# Shaping a nanobody against a HicB family protein

The target was a HicB family protein from Alphaproteobacteria.

Target sequence: MIFEFGNEAMDLREYKGHSAVIEFDDEDEIFVGHVAGVTDLVGFHAKTVTGLETAFHEAVDDYLRILAKAAG

Starting nanobody, numbered sequentially rather than by an antibody scheme: QVQLQESGGGLVQAGGSLRLSCAASGNSISRYMMGWYRQAPGKEREFVAGIFGGDTNYADSVKGRFTISRDNAKNTVYLQMNSLKPEDTAVYYCAAVPYGSSKHYWGQGTQVTVSS

In silico complex, binder last:
């Protein structure tokens, strides 16, 4: 997987059926993203590409735990 | 820290429409994911709609009837509610979540009551 900074090719693989939308925040020099298509506002961030994938997976896992508790 | 104030709620007959507004101050909504949640009496607050840049999502129960939008120049988020049903009766809350976070900042809510 090749990452480029800016608005190009910031594409993480789906995780547990969920995808991410990623941007680079030039002011804070940090990657920011959100989990697409979920019934909540779920965001994550990281300073590195490796950290970004980890943060994305953690955000999805946290969302799924919340969803499972609501379902009972 | 962003501050949110909802308006536009009220009493409406089933099949009717309302447009909710969420005016933000203290920071630009361009730095936030924005959304609408609702809470009916005796129920937990539930997600209704969310907007992040050009990405939107809706709860299944409101798809095709509700539309979220934002106007960054007015620092305001809207929820257009069409084909309203009695089960849409709730207090509607605007939420702001900073990009890269899941920390929700809430408005005070606006009541929507749909009579049959």
């Amino acid at each position: 997987m090749i990452f480029e900074f800016g608005n190009e090719a910031m594409d993480l693989r789906e995780y547990k059926g969920h995808s991410a939308v990623i941007e680079f925040d030039d002011e804070d020099e940090i990657f920011v993203g959100h989990v697409a298509g979920v019934t909540d506002l779920v965001g994550f961030h990281a300073k590195t590409v490796t950290g970004l994938e980890t943060a994305f997976h953690e955000a999805v896992d946290d969302y799924l735990r919340i969803l499972a508790k609501a379902a009972g | 820290q962003v501050q949110l104030q909802e308006s536009g709620g009220g009493l409406v007959q089933a099949g009717g429409s309302l447009r909710l507004s969420c005016a933000a101050s203290g920071n630009s909504i361009s730095r936030y994911m924005m959304g609408w949640y609702r809470q009916a009496p005796g129920k937990e607050r539930e997600f209704v709609a969310g907007i992040f840049g050009g990405d939107t999502n809706y709860a299944d129960s409101v798809k095709g009837r509700f539309t979220i939008s934002r106007d960054n120049a007015k620092n305001t988020v809207y929820l257009q509610m069409n084909s309203l049903k009695p089960e849409d009766t709730a207090v509607y809350y605007c939420a702001a979540v900073p990009y890269g976070s899941s920390k929700h900042y809430w408005g005070q809510g606006t009541q929507v009551t749909v009579s049959s």

All structures, and the effects of every sequence change, were computed predictions rather than measurements.

## CDR2 and CDR3 around target H34 and L41

Once G50->L and S102->F were introduced, the nanobody became a far weaker predicted binder. Its G50, in CDR2, had only grazed target L41, while S102, in CDR3, had hydrogen-bonded to the backbone of target G43. The new design could not be placed reliably on the target. Added bulk or the missing hydroxyl may have been responsible, but neither substitution was tested alone. The starting nanobody remained the parent sequence, the one on which the next design was built.

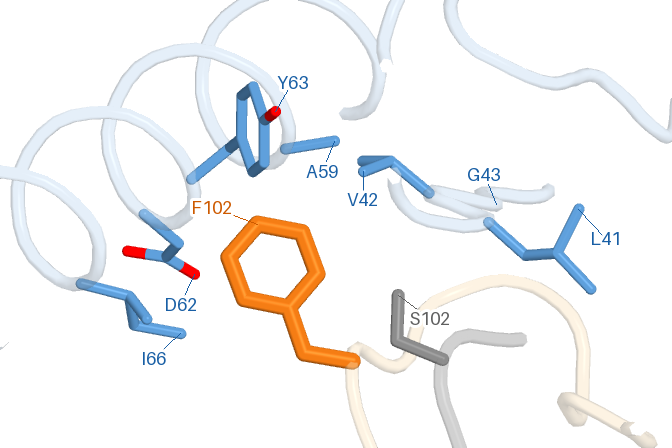
S102->F near target G43, D62 and I66, with the old side chain in gray, the new one in orange and target residues in blue. The close-ups each come from a single predicted structure, whose polar contacts are dashed; the text counts only contacts that most of the models share.

V97->I in the binder's CDR3 was expected to lower affinity and was dropped. Valine had rested against target L41, whereas the isoleucine design had no dependable binding orientation. Isoleucine is just one carbon larger, which suggests there was little spare room here.

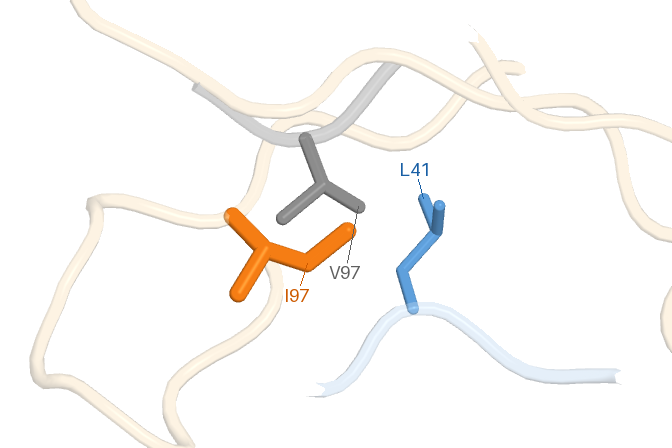
V97->I beside target L41.

For F52->Y in CDR2, predicted binding stayed about the same. Phenylalanine had lain against target H34, and tyrosine touched both H34 and L41. Elsewhere, binder Y37 and Y99 gained packing, while N57 lost some and G100 and S101 lost backbone hydrogen bonds. Either aromatic ring seemed to serve, and the parent sequence kept phenylalanine.

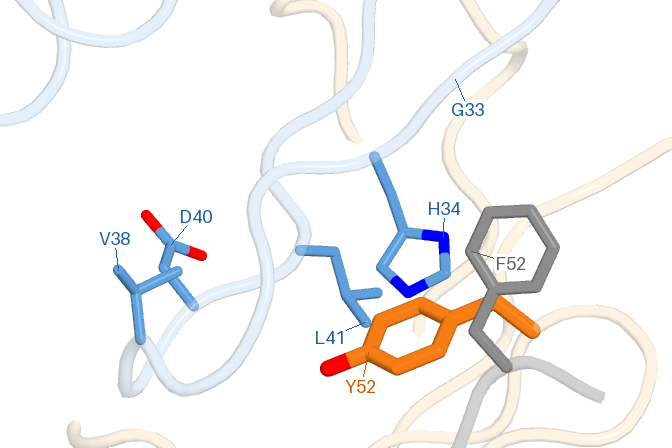
F52->Y with target H34, L41 and their neighbors.

With D55->P in CDR2, the nanobody became a tighter binder in the prediction. Aspartate had touched and hydrogen-bonded to target H34. Proline gave up that bond but spread across target V21, E23 and H34, amid other shifts that brought binder Y99 against target V32 and F44. A compact nonpolar ring plausibly suited this strand surface better than a negative charge near target E23, and it may also have stiffened the loop. P55 joined the parent sequence.

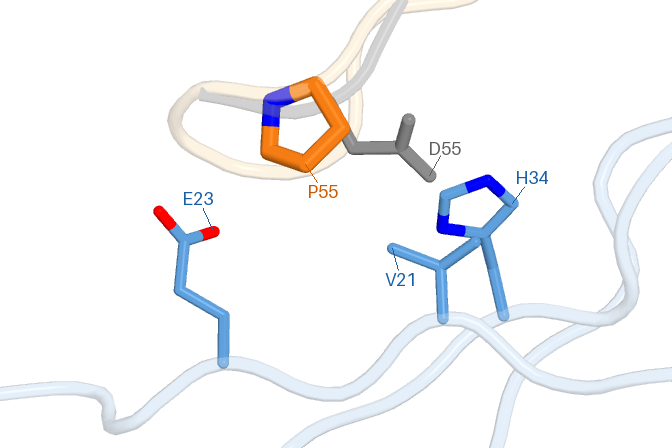
D55->P with target V21, E23 and H34, the old binder overlaid on the new pose.

## CDR3 along target D40 to H45

A95->F, at the base of the binder's CDR3, was expected to lower affinity sharply. Alanine had made only glancing contact with target L41, and phenylalanine left the binding geometry uncertain. The large ring probably could not fit without disturbing its surroundings, and alanine stayed.

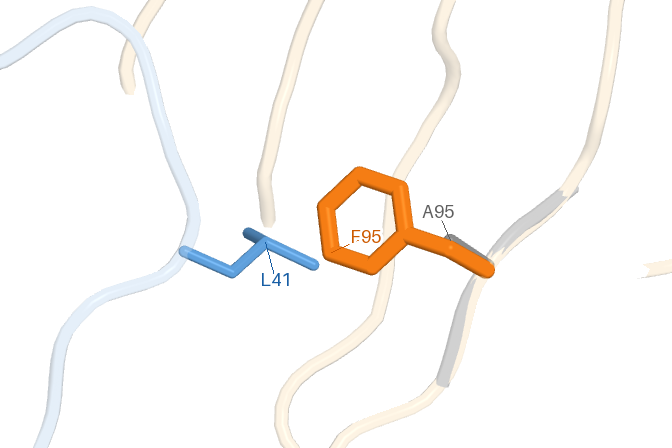
A95->F near target L41, the variant overlaid on the earlier design's pose.

For G100->D with S102->T, modelled binding deteriorated relative to the parent sequence. Binder G100 had formed a backbone-to-backbone hydrogen bond with target G43; aspartate leaned on target H45 instead. Threonine settled against target I66, which serine had merely brushed. Binder Y99 also traded its packing on target F44 and H45 for a backbone bond to F44. This design could not separate the two substitutions, and neither was kept.

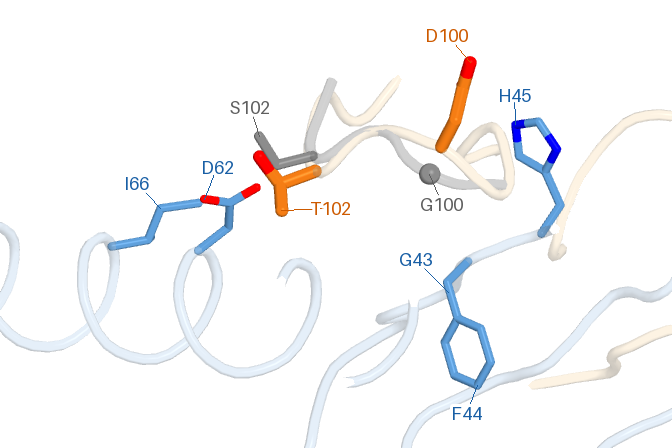
G100->D and S102->T with target G43, F44, H45, D62 and I66.

Once H104->K was introduced, the nanobody was predicted to bind about as tightly as before. Histidine's hydrogen bond to target D40 became a salt bridge from lysine, but the backbone bond between binder G100 and target G43 disappeared. The gain and loss may have offset each other. Histidine was retained.

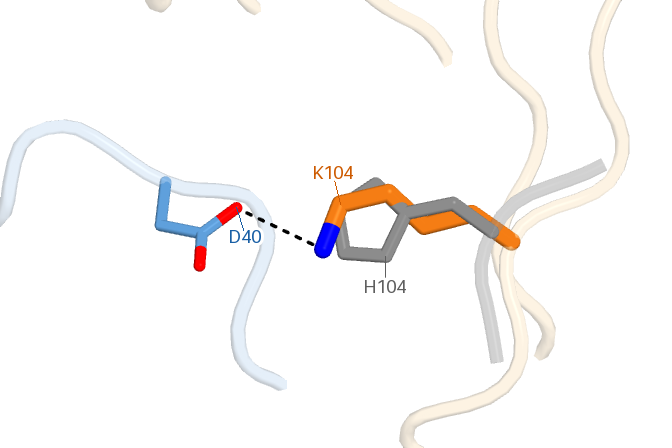
H104->K beside target D40.

G100->S in the binder was expected to reduce affinity and was set aside. Like aspartate, serine contacted target H45 in place of the backbone bond to G43, and binder Y99 again came away from target F44 and H45. Binder P55 lost touch with target E23, although R31 gained salt bridges. Trouble with so small a side chain suggests that the loop relied on a backbone shape most accessible to glycine.

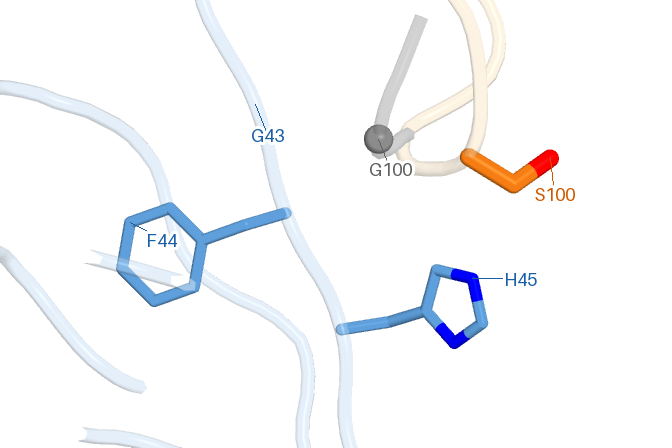
G100->S with target G43, F44 and H45.

## The loops facing target E23 to D28 and G43

For S30->R in CDR1, predicted binding improved over the parent sequence. Serine had scarcely reached target E27. Arginine lay along that residue and formed salt bridges with target D25, E27 and D28, with no contact changes elsewhere. Its length and broad, positively charged tip appeared well matched to this acidic cluster, and R30 was carried forward.

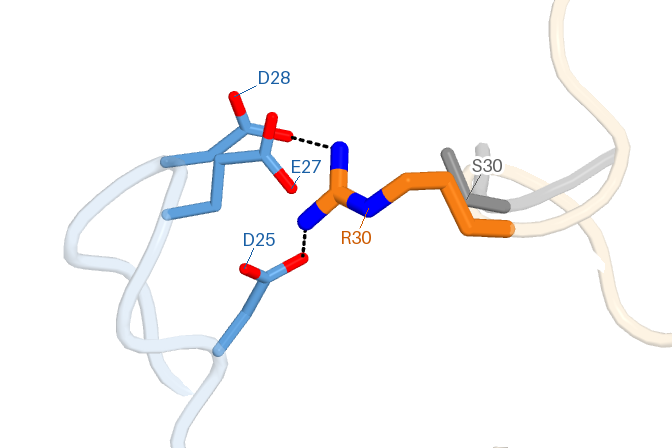
S30->R with target D25, E27 and D28.

After G100->Y, the nanobody became a weaker predicted binder. Tyrosine, too, exchanged the backbone bond to target G43 for contact with H45. Acidic, small polar and aromatic replacements had now all made that trade, pointing to the loss of glycine itself as the likely problem. G100 stayed.

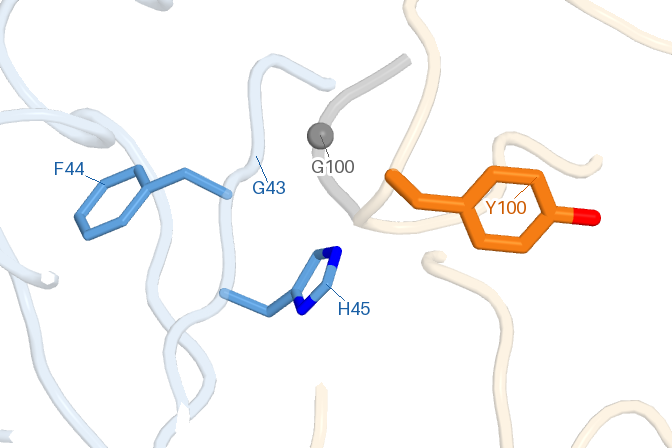
G100->Y with target G43, F44 and H45.

G54->T in the binder's CDR2 was expected to raise affinity. Threonine preserved glycine's backbone hydrogen bond to target E23 and also bonded to it through its hydroxyl, a natural partner for a carboxylate. Elsewhere, binder Y99 gained a backbone bond to target H45, while P55 slipped off target E23. The added hydrogen bonding may explain the gain, and T54 entered the parent sequence.

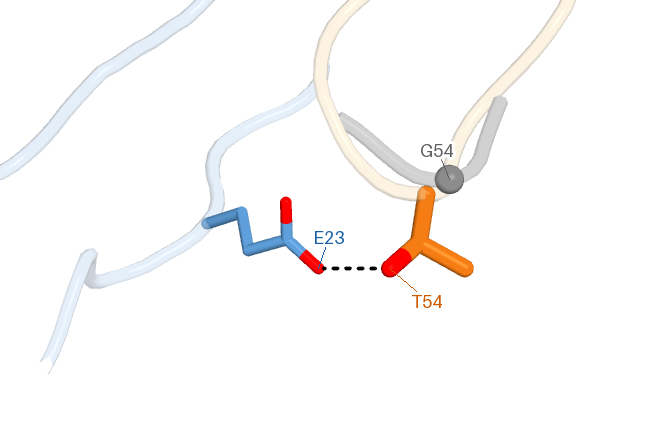
G54->T beside target E23.

For the reversion R30->S, computed binding deteriorated. Serine made no lasting contact, so the salt bridges to target D25, E27 and D28 vanished, as did binder Y99's backbone bond to target H45. This supported the idea that reaching the acidic cluster mattered, and arginine remained.

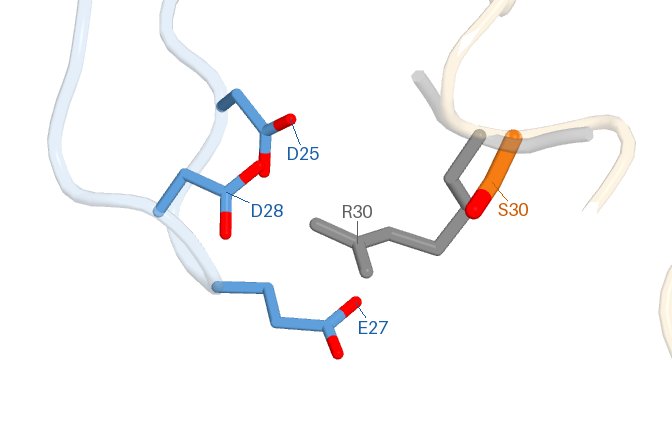
R30->S with target D25, E27 and D28.

## The target's strand surface and its borders

Once R30->L and P55->L were introduced together, the nanobody became a much weaker binder in the prediction. Arginine had paired with the target's acidic cluster, and proline had sat on target V21 and H34. No trustworthy complex emerged to show what the leucines did. Leucine offers neither arginine's charge nor proline's rigidity, so both losses may have contributed. The pair was discarded.

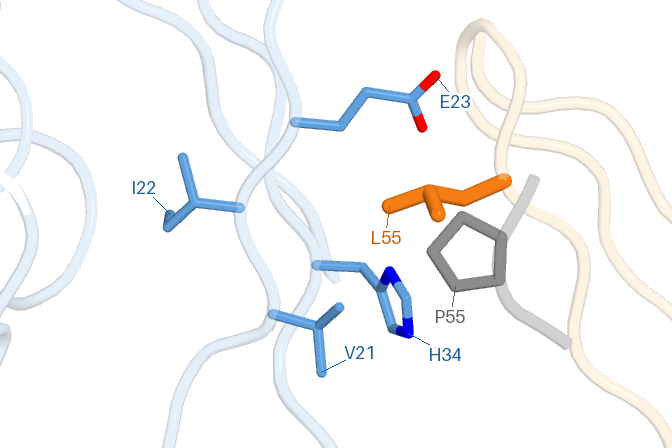
P55->L with target V21, I22, E23 and H34.

F52->I with P55->L was expected to lower affinity greatly, and this pair was also dropped. Isoleucine kept phenylalanine's contact with target H34 but not with L41. Leucine touched more of the target than proline had, adding I22 and E23, yet binder M33 lost target V42, and binder Y99 lost target G43 and F44. The reshaped CDR2 may have unsettled the wider interface. P55->L was common to both of these designs, but its own effect was never isolated.

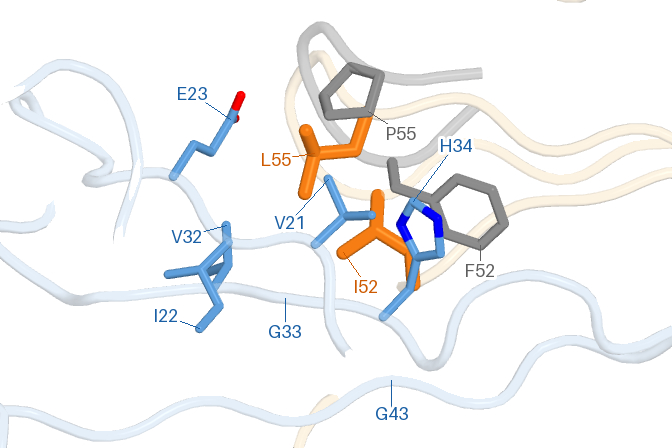
P55->L and F52->I with target residues including V21, I22, E23 and H34.

For A95->E, predicted binding fell far below that of the parent sequence. Glutamate pressed against target L41, which alanine had only skimmed, but brought a negative charge close to target D40. Binder H104 lost its hydrogen bond to that aspartate, and framework residues Y37 and F47 lost their packing on target L41. Repulsion probably contributed, though the similar outcome with uncharged phenylalanine suggests that size mattered too. A95 was kept.

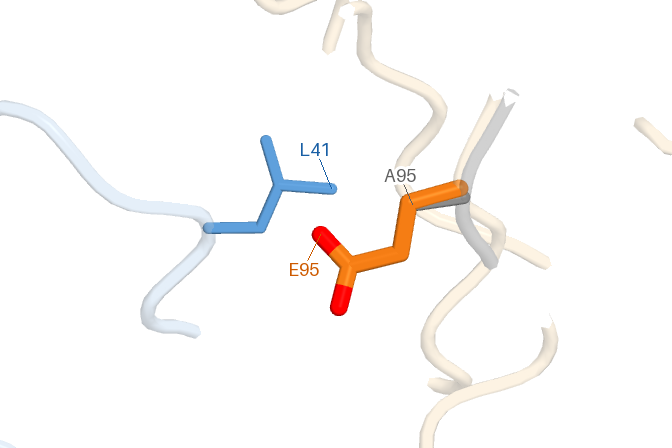
A95->E beside target L41.

With G53->I and S102->N in place, the nanobody became a tighter predicted binder. Glycine had hardly met target E23; isoleucine bonded to it through the backbone and covered target E23, D25 and V32. Asparagine made fuller contact with target I66 than serine had. Binder P55 shifted from target V21 to E23, T54 lost its side-chain bond to target E23, and Y37 lost packing on target L41. The newly covered surface plausibly outweighed those losses, and both substitutions were carried forward.

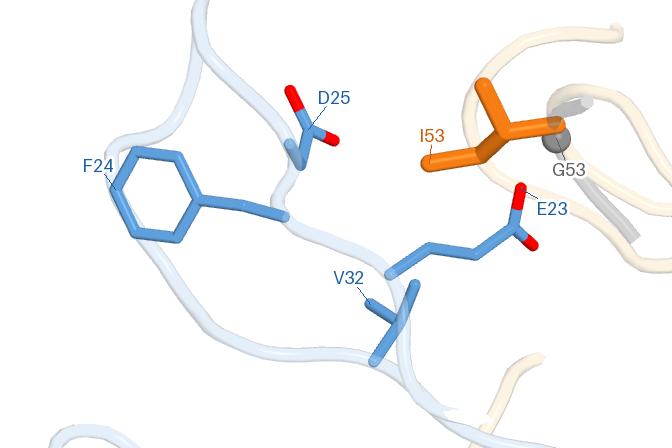
G53->I with target E23, F24, D25 and V32.

I53->A in the binder was expected to lower affinity. Alanine only brushed target E23, giving up isoleucine's backbone bond and packing, although binder T54 recovered its side-chain bond. Because N102 was unchanged, this indicated that the larger side chain at 53 was useful, while leaving asparagine's contribution unknown. Isoleucine stayed.

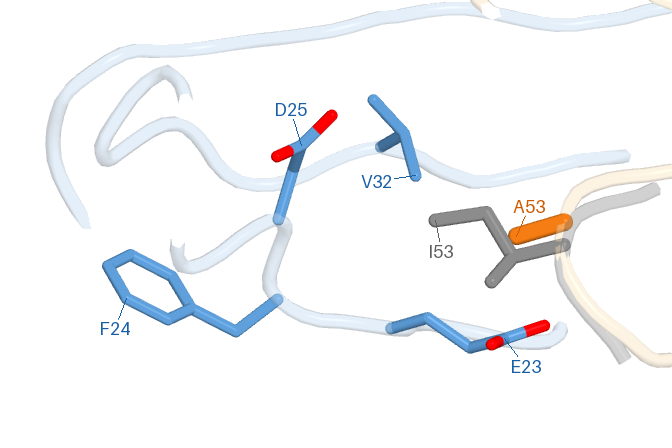
I53->A with target E23, F24, D25 and V32.

## The whole interface

The best design combined S30->R, G53->I, G54->T, D55->P and S102->N. It had a confidently modelled interface and was predicted to bind far better than the starting nanobody.

Final sequence: QVQLQESGGGLVQAGGSLRLSCAASGNSIRRYMMGWYRQAPGKEREFVAGIFITPTNYADSVKGRFTISRDNAKNTVYLQMNSLKPEDTAVYYCAAVPYGSNKHYWGQGTQVTVSS

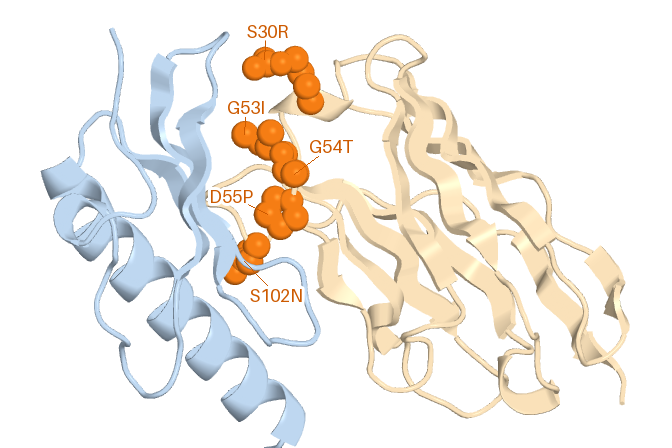
The final complex, with the target in pale blue, the binder in pale orange and side chains that differ from the start as orange spheres.

The predictions favored a hydrophobic center around target L41, supplied by binder M33, F47, F52 and V97, with Y37 and H104 hydrogen-bonding to neighboring target D40. Tyrosine at binder position 52 and lysine at 104 served about equally well. In CDR3, aromatic Y99 covered target V32, G33, F44 and H45, and glycine at 100 allowed backbone pairing with target G43.

Around that center, the predictions favored a long, positive side chain at binder position 30 for target D25, E27 and D28, backed by binder R31. Near target E23, they preferred a substantial nonpolar side chain at binder position 53, threonine at 54 and proline at 55.

They argued against enlarging binder A95 or V97, placing negative charge beside target D40, replacing binder G100, or shortening R30 or I53. Extra local contact was not enough: several substitutions touched more of the target yet came with lost interactions nearby and weaker predicted binding.